User: The target is a TusA family sulfurtransferase from Micrococcales: MSAETPAGTEPSATGERVLLDNRRIPCAVGLIKAARTIADLESGTVLEIWSRDRFAPMEIPIWAERDGHLATALGRRGRWPTGYYVFEVVKDALPG
The starting binder is an antibody Fv: VH: QVQLQQSGAEVKKPGESLKISCKGSGYSFTKYFIGWVRQMPGKGLEWMGIIYPKVSITRYSPSFQGQVTISADKSISTAYMQWSSLKASDTAMYYCARAKVEKGPKYHLPFGFALDIWGQGTMVTVSS VL: DIQMTQSPSTLSASVGDRVTITCRASQSDSYYIAWYQQKPGKAPKLLIYQASTLQSGVPSRFSGSESGTEFTLTISSLQPDDFATYYCQQNEAWISTFGQGTKLEIK

A model of the two together, with the target as the first chain:
């Protein structure tokens, strides 16, 4: 089974909140897209990330902390088998 | 020496605007969140919202969303709460508090916080 | 829609008693429970965070514990200085809720 990747949809710009839909790509590629997306945002902007990758709950917070962002896991949205994880990542908001 | 010094008591009429302040000293202001807590006379503590001054990210309790504005000026280590039009029901003690962010023992847990340093409170009285 | 139910509302006890105050969360275990003490006319003071970790400078007679959705604050030997109102607070990320408070009266 191949993870066919059209990159997640373009991030939605809604002022202080941007959506990155990574449901169709593996976490490693998704993190590259997240890093690219958040680099262009102002500090304090919220990046909402959707992922189906089972490793996202571990890898997204680790990446966010490394780059100085504050990640919050919002749990799963939807039902099996189409459910996905949701994360909020606030640019440059890691305290300390 | 770590403290939060709040602005003085206010007596206002309904419909007036108000901005109260909370100045941090003795610590690195941009390394911590500032939370706001309301206590109506004779009542318990109510969570209002939180700001991280470093990046000006603000989150409100649903009960207070649209009712107040939380802001900060990190250049003078000060957080603010504003009302555009006070109501008699806004009569209360308002506390600011420094929030220390806590990470859980596992990556997938969301962060939490505890309010480790509190201001002395600002009494706001709104009456005809 | 997080709710914290705190009990009892008022508690009378004598100096030297062991006192327990309880908060029940409406959802499963939360790691981020804090306990605060408030004396009349004063700001609250942090006692316990993460359910059981004692804040620096707080006397060791204070302790916290959790079991499922139930969280307790215990004072092992009540002192006159412990007359106050106690609040629990659950928080998770940006969301927070206080319990209703427990007024501890010393007989």
Where does it sit?

Expert: Binder residues carry H: or L: for heavy or light chain, numbered sequentially along each; target residues have no prefix. On the target's strands, H:Phe33, H:Phe111 and L:Trp94 gather around Leu70, and H:Ile57 meets Val90. Along its C-terminal tail, H:Tyr52 touches Ala93, while H:Phe33 and H:Val101 touch Pro95. All structures and binding changes here are computed, and none is confirmed by measurement.

User: Does H:Phe33Leu with H:Val55Ile and H:Ile57Ser improve binding?

Expert: No, predicted binding worsens. No reliable pose emerges, so the new contacts are unknown. Removing the ring beside Leu70 and Pro95 and putting a small polar serine beside Val90 may both sacrifice hydrophobic packing.

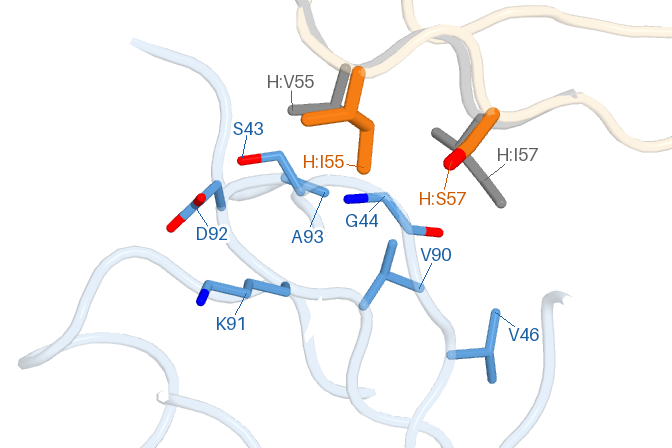
H:Val55Ile and H:Ile57Ser overlaid on the earlier pose near Ser43 and Val90, with old side chains gray, new ones orange and target residues blue. Each close-up shows one of several predicted models, with close polar atoms joined by dashes; a bond that most other predictions lack is treated as absent in the text.

User: In what direction, if any, would H:Leu109Phe with H:Pro110Phe move binding?

Expert: Downward, in the prediction. In CDR-H3, H:Leu109 has no stable contact and H:Pro110 only grazes Thr72 and Ala73. The variant cannot be placed confidently, leaving the loss unexplained.

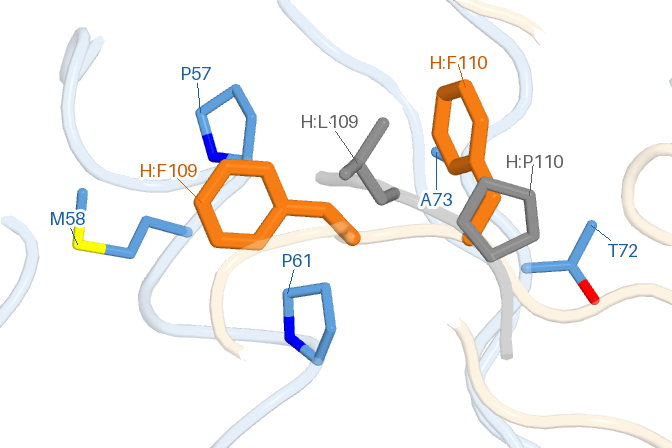
H:Leu109Phe and H:Pro110Phe with Pro57, Pro61, Thr72 and Ala73.

User: Is binding preserved, improved or reduced following H:Val101Tyr and H:His108Trp?

Expert: Improved, as modelled, and both carry forward. The larger tyrosine keeps valine's contact with Pro95 and also reaches Leu70, while H:108 still just brushes Pro57 and Ala73. Bridging tail and strand plausibly helps, though neither mutation is tested alone.

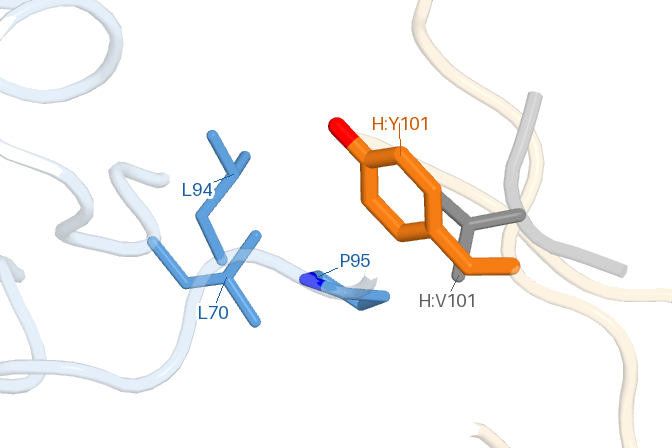
H:Val101Tyr with Leu70, Leu94 and Pro95.

User: How do H:Phe33Tyr, H:Ile57Leu and H:Pro110Phe affect the bound state?

Expert: It is predicted to be stabilised, making this the best design so far. H:Tyr33 stays against Pro95 and adds a hydrogen bond to the Ala93 backbone, which phenylalanine's ring cannot offer. H:Leu57 retains Val90, and H:Phe110 skims Ala73. The pose moves, bringing H:Lys31 against Gly96 and H:Tyr101 against Leu94, while H:Lys54 loses its bond to the Asp92 backbone. Credit belongs to the combination.

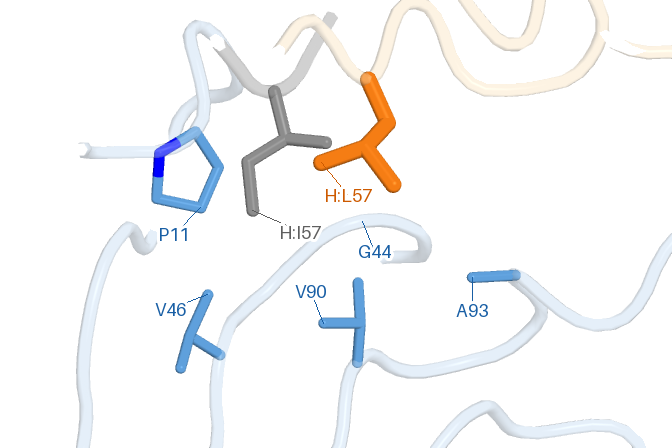
H:Ile57Leu with Gly44, Val46 and Val90.

User: Is this binder improved by H:Tyr33Lys and L:Gln27Lys?

Expert: It appears not; predicted binding worsens greatly, with no dependable pose. L:Gln27 has no lasting contact, so suspicion falls on H:33, where a flexible, charged lysine replaces the ring that engages Pro95 and Ala93.

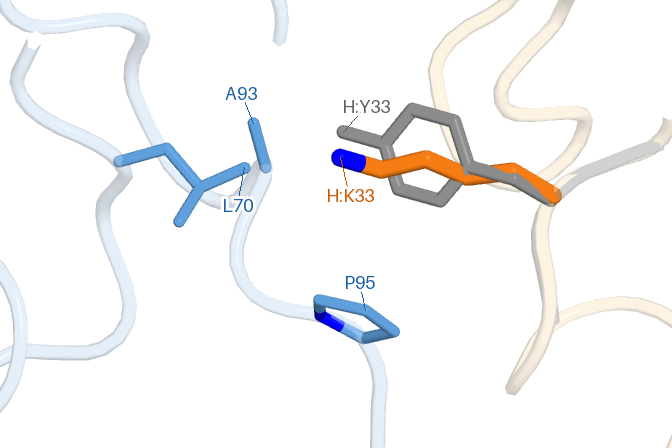
H:Tyr33Lys overlaid on the earlier pose, with Leu70, Ala93 and Pro95.

User: Would H:Lys31Val, H:Tyr33Lys and H:Leu57Ile make the binder better?

Expert: Probably not; the prediction is far worse, again without a trustworthy pose. The original residues hold Gly96, Ala93, Pro95 and Val90. Both trials containing H:Tyr33Lys fare badly, which implicates it without isolating it.

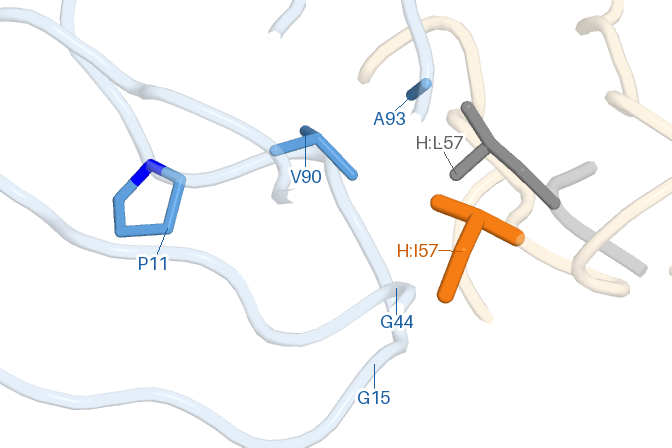
H:Leu57Ile with Gly44, Val90 and Ala93.

User: Does H:Tyr101Arg with H:Phe111Leu improve binding?

Expert: No, modelled binding is worse. In a shifted pose, arginine keeps Leu94 and Pro95 and forms a salt bridge with Glu65, but leaves Leu70. H:Leu111 only grazes Leu70, where phenylalanine packs. The charge pair apparently cannot offset the thinner hydrophobic cover.

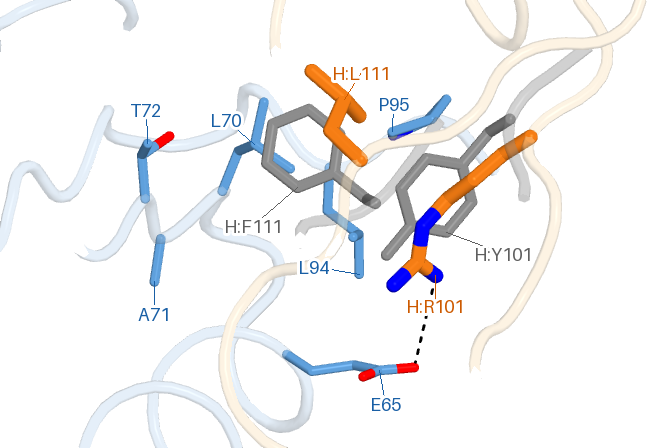
H:Tyr101Arg and H:Phe111Leu with Glu65, Leu70 and Pro95.

User: Which way, if any, would H:Leu109Phe and L:Glu92Lys move binding?

Expert: Upward, by prediction, and both are kept. Direct contacts do not explain it: H:109 trades packing against Pro61 for light touches on Pro57 and Pro61, and L:92 has no stable contact either way. The benefit may be indirect, as H:Tyr101 gains a hydrogen bond to Glu65, H:Trp108 meets Ile62 and L:Trp94 reaches Val90. Both phenylalanines from the unfavorable second trial are now present, so context seems to matter.

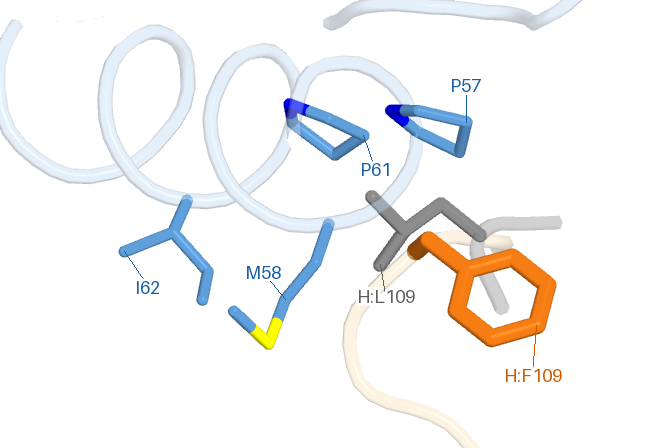
H:Leu109Phe with Pro57, Met58, Pro61 and Ile62.

User: Is binding preserved, improved or reduced following H:Tyr52Ser and H:Phe111Ser?

Expert: Reduced, as computed. H:52 loses Ala93 and Pro95, and H:111 loses Leu70 and Thr72. Serine is probably too short to replace either ring. The binder repositions, but new contacts from H:Lys54 and H:Val55 around Asp92 do not compensate.

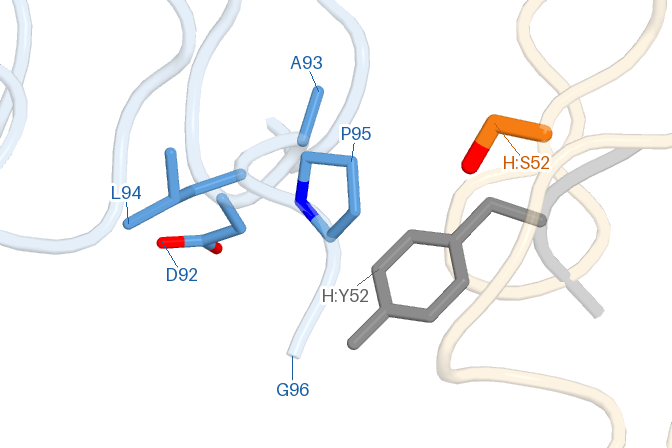
H:Tyr52Ser with Ala93, Leu94 and Pro95.

User: How would you characterise the impact of H:Lys31Arg, H:Thr58Ala and H:Tyr101Val on the bound state?

Expert: It is predicted to be strongly destabilised. H:Arg31 still holds Gly96 and H:Ala58 newly brushes Ala13, but H:Val101 keeps only Pro95, giving up Glu65, Leu70 and Leu94. As the pose changes, L:Trp94 leaves Thr72 and Val90, although H:Arg59 gains a salt bridge with Glu88. Losing tyrosine's reach is a likely contributor.

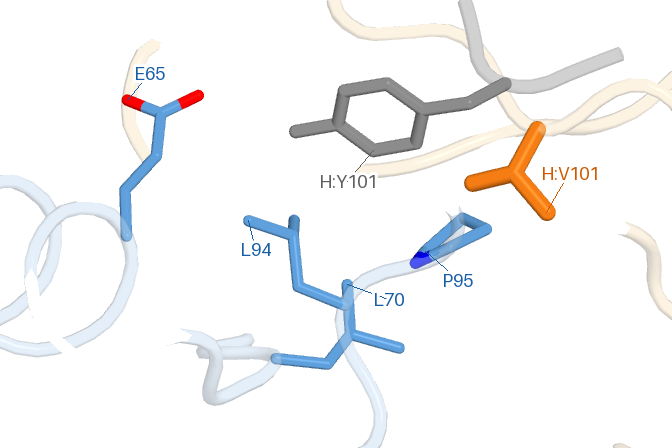
H:Tyr101Val with Glu65, Leu70, Leu94 and Pro95.

User: Is this binder improved by H:Val55Ile and H:Trp108Leu?

Expert: It appears so in the prediction, and this becomes the best design so far. The longer isoleucine keeps Ser43 and adds Asp92, perhaps fitting better against these loops. However, H:108 releases Ile62, H:Tyr101 loses its Glu65 bond and L:Trp94 leaves Thr72, so contacts explain the gain only partly.

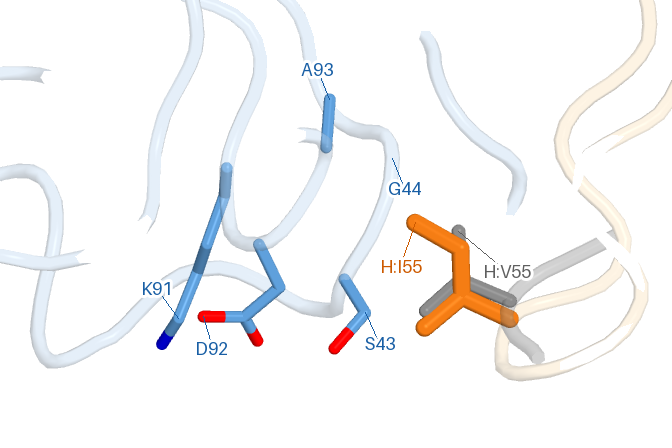
H:Val55Ile with Ser43, Gly44 and Asp92.

User: Would H:Tyr33Ile and H:Tyr52His make the binder better?

Expert: Probably not; modelled binding looks much worse. H:Ile33 loses the Ala93 hydrogen bond and scarcely reaches Pro95. H:His52 bonds to the backbone of Ala93 instead of Leu94, and no longer lies against Leu94 or Pro95. Broad rings seem to suit the proline's nonpolar face.

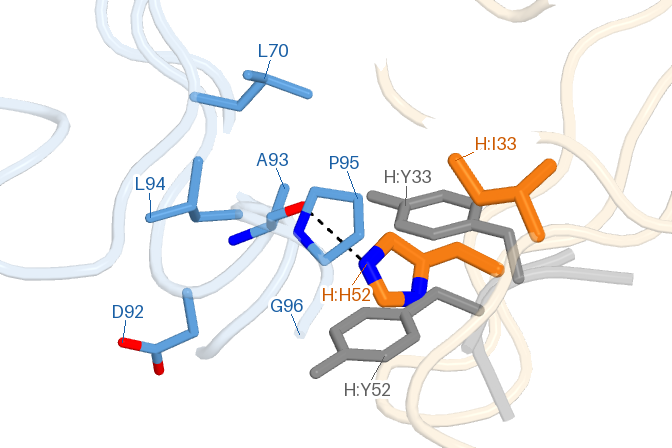
H:Tyr52His and H:Tyr33Ile with Ala93, Leu94 and Pro95.

User: Does combining H:Leu57Trp, H:Phe110Asp and H:Phe111Leu improve binding?

Expert: No, predicted binding falls sharply. Tryptophan keeps Val90 and adds Thr14 and a hydrogen bond to the Gly44 backbone. H:110, previously unengaged, meets Thr72 and bonds to the Ala73 backbone. Yet the binder shifts, H:111 loses Thr72, and H:Tyr101 loses Leu70 and Leu94. The added contacts may come at the expense of central packing.

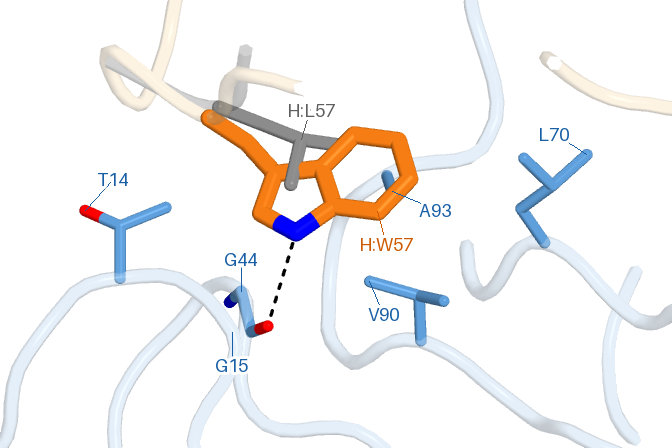
H:Leu57Trp with Thr14, Gly44 and Val90.

User: In what direction, if any, would H:Leu108Val and H:Phe109Ile move binding?

Expert: Predicted binding stays about level, so neither is kept. H:108 remains unengaged, while H:109 keeps Pro57 and swaps Met58 for Pro61. This helical patch seems to accept either hydrophobic shape.

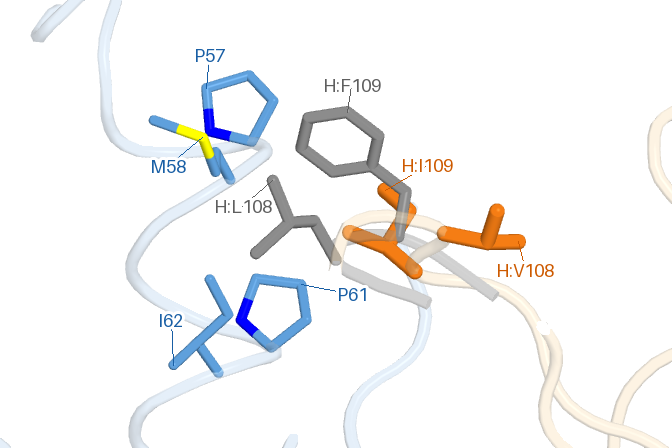
H:Phe109Ile and H:Leu108Val with Pro57, Met58 and Pro61.

User: Is binding preserved, improved or reduced following H:Arg59Leu and H:Tyr107Asn?

Expert: Greatly reduced, as modelled. H:59 exchanges faint contacts with Val46 and Val90 for packing against Pro11 and Ala13, and H:107, previously free, grazes Met1. The pose moves and H:Phe111 loses Thr72. Neither original residue makes firm contact, so the size of the loss is hard to explain.

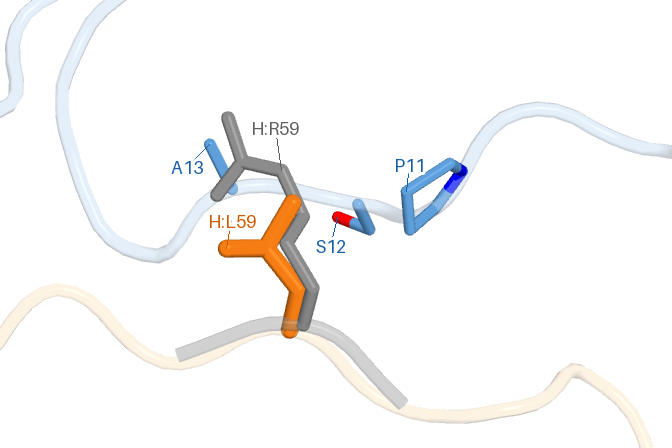
H:Arg59Leu with Pro11, Ser12 and Ala13, the old binder overlaid on the new pose.

User: Which design is best overall?

Expert: The one from the eleventh trial: VH: QVQLQQSGAEVKKPGESLKISCKGSGYSFTKYYIGWVRQMPGKGLEWMGIIYPKISLTRYSPSFQGQVTISADKSISTAYMQWSSLKASDTAMYYCARAKYEKGPKYLFFFGFALDIWGQGTMVTVSS VL: DIQMTQSPSTLSASVGDRVTITCRASQSDSYYIAWYQQKPGKAPKLLIYQASTLQSGVPSRFSGSESGTEFTLTISSLQPDDFATYYCQQNKAWISTFGQGTKLEIK

It carries H:Phe33Tyr, H:Val55Ile, H:Ile57Leu, H:Val101Tyr, H:His108Leu, H:Leu109Phe, H:Pro110Phe and L:Glu92Lys. It is predicted to bind far better than the start, with a confidently modelled interface.

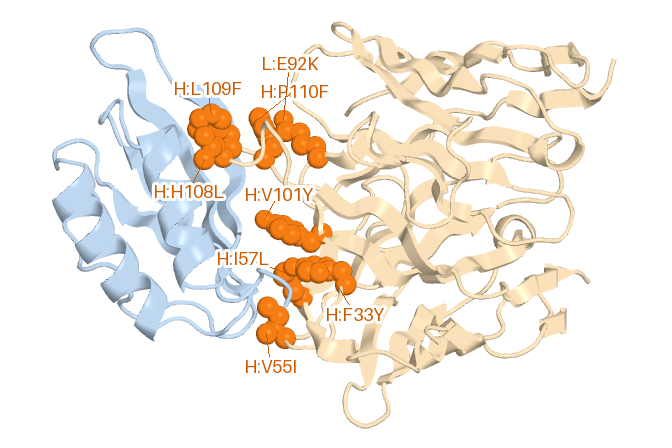
The final complex, target pale blue and binder pale orange, with side chains that differ from the start as orange spheres.

User: What does this target want from a binder?

Expert: The predictions favor aromatic cover over Leu70 and Pro95, with hydrogen bonds to the tail's backbone. Tyrosines at H:33 and H:52 pack against Pro95 and bond to Ala93 and Leu94 respectively, while H:Lys31 pairs backbone to backbone with Gly96. H:Tyr101 links the tail to Leu70, which H:Phe111 and L:Trp94 also cover.

Around that core, they favor medium aliphatic side chains at H:55 and H:57, facing Ser43, Asp92 and Val90, and a hydrophobic residue at H:109 against the helix. H:Lys103 forms a salt bridge with Glu65, though no trial tests it.

They disfavor small or charged replacements for the heavy chain's central rings, changing H:Arg59 and H:Tyr107 together, and gaining peripheral contacts at the core's expense. Every trial combines mutations, so each single-position preference remains an inference.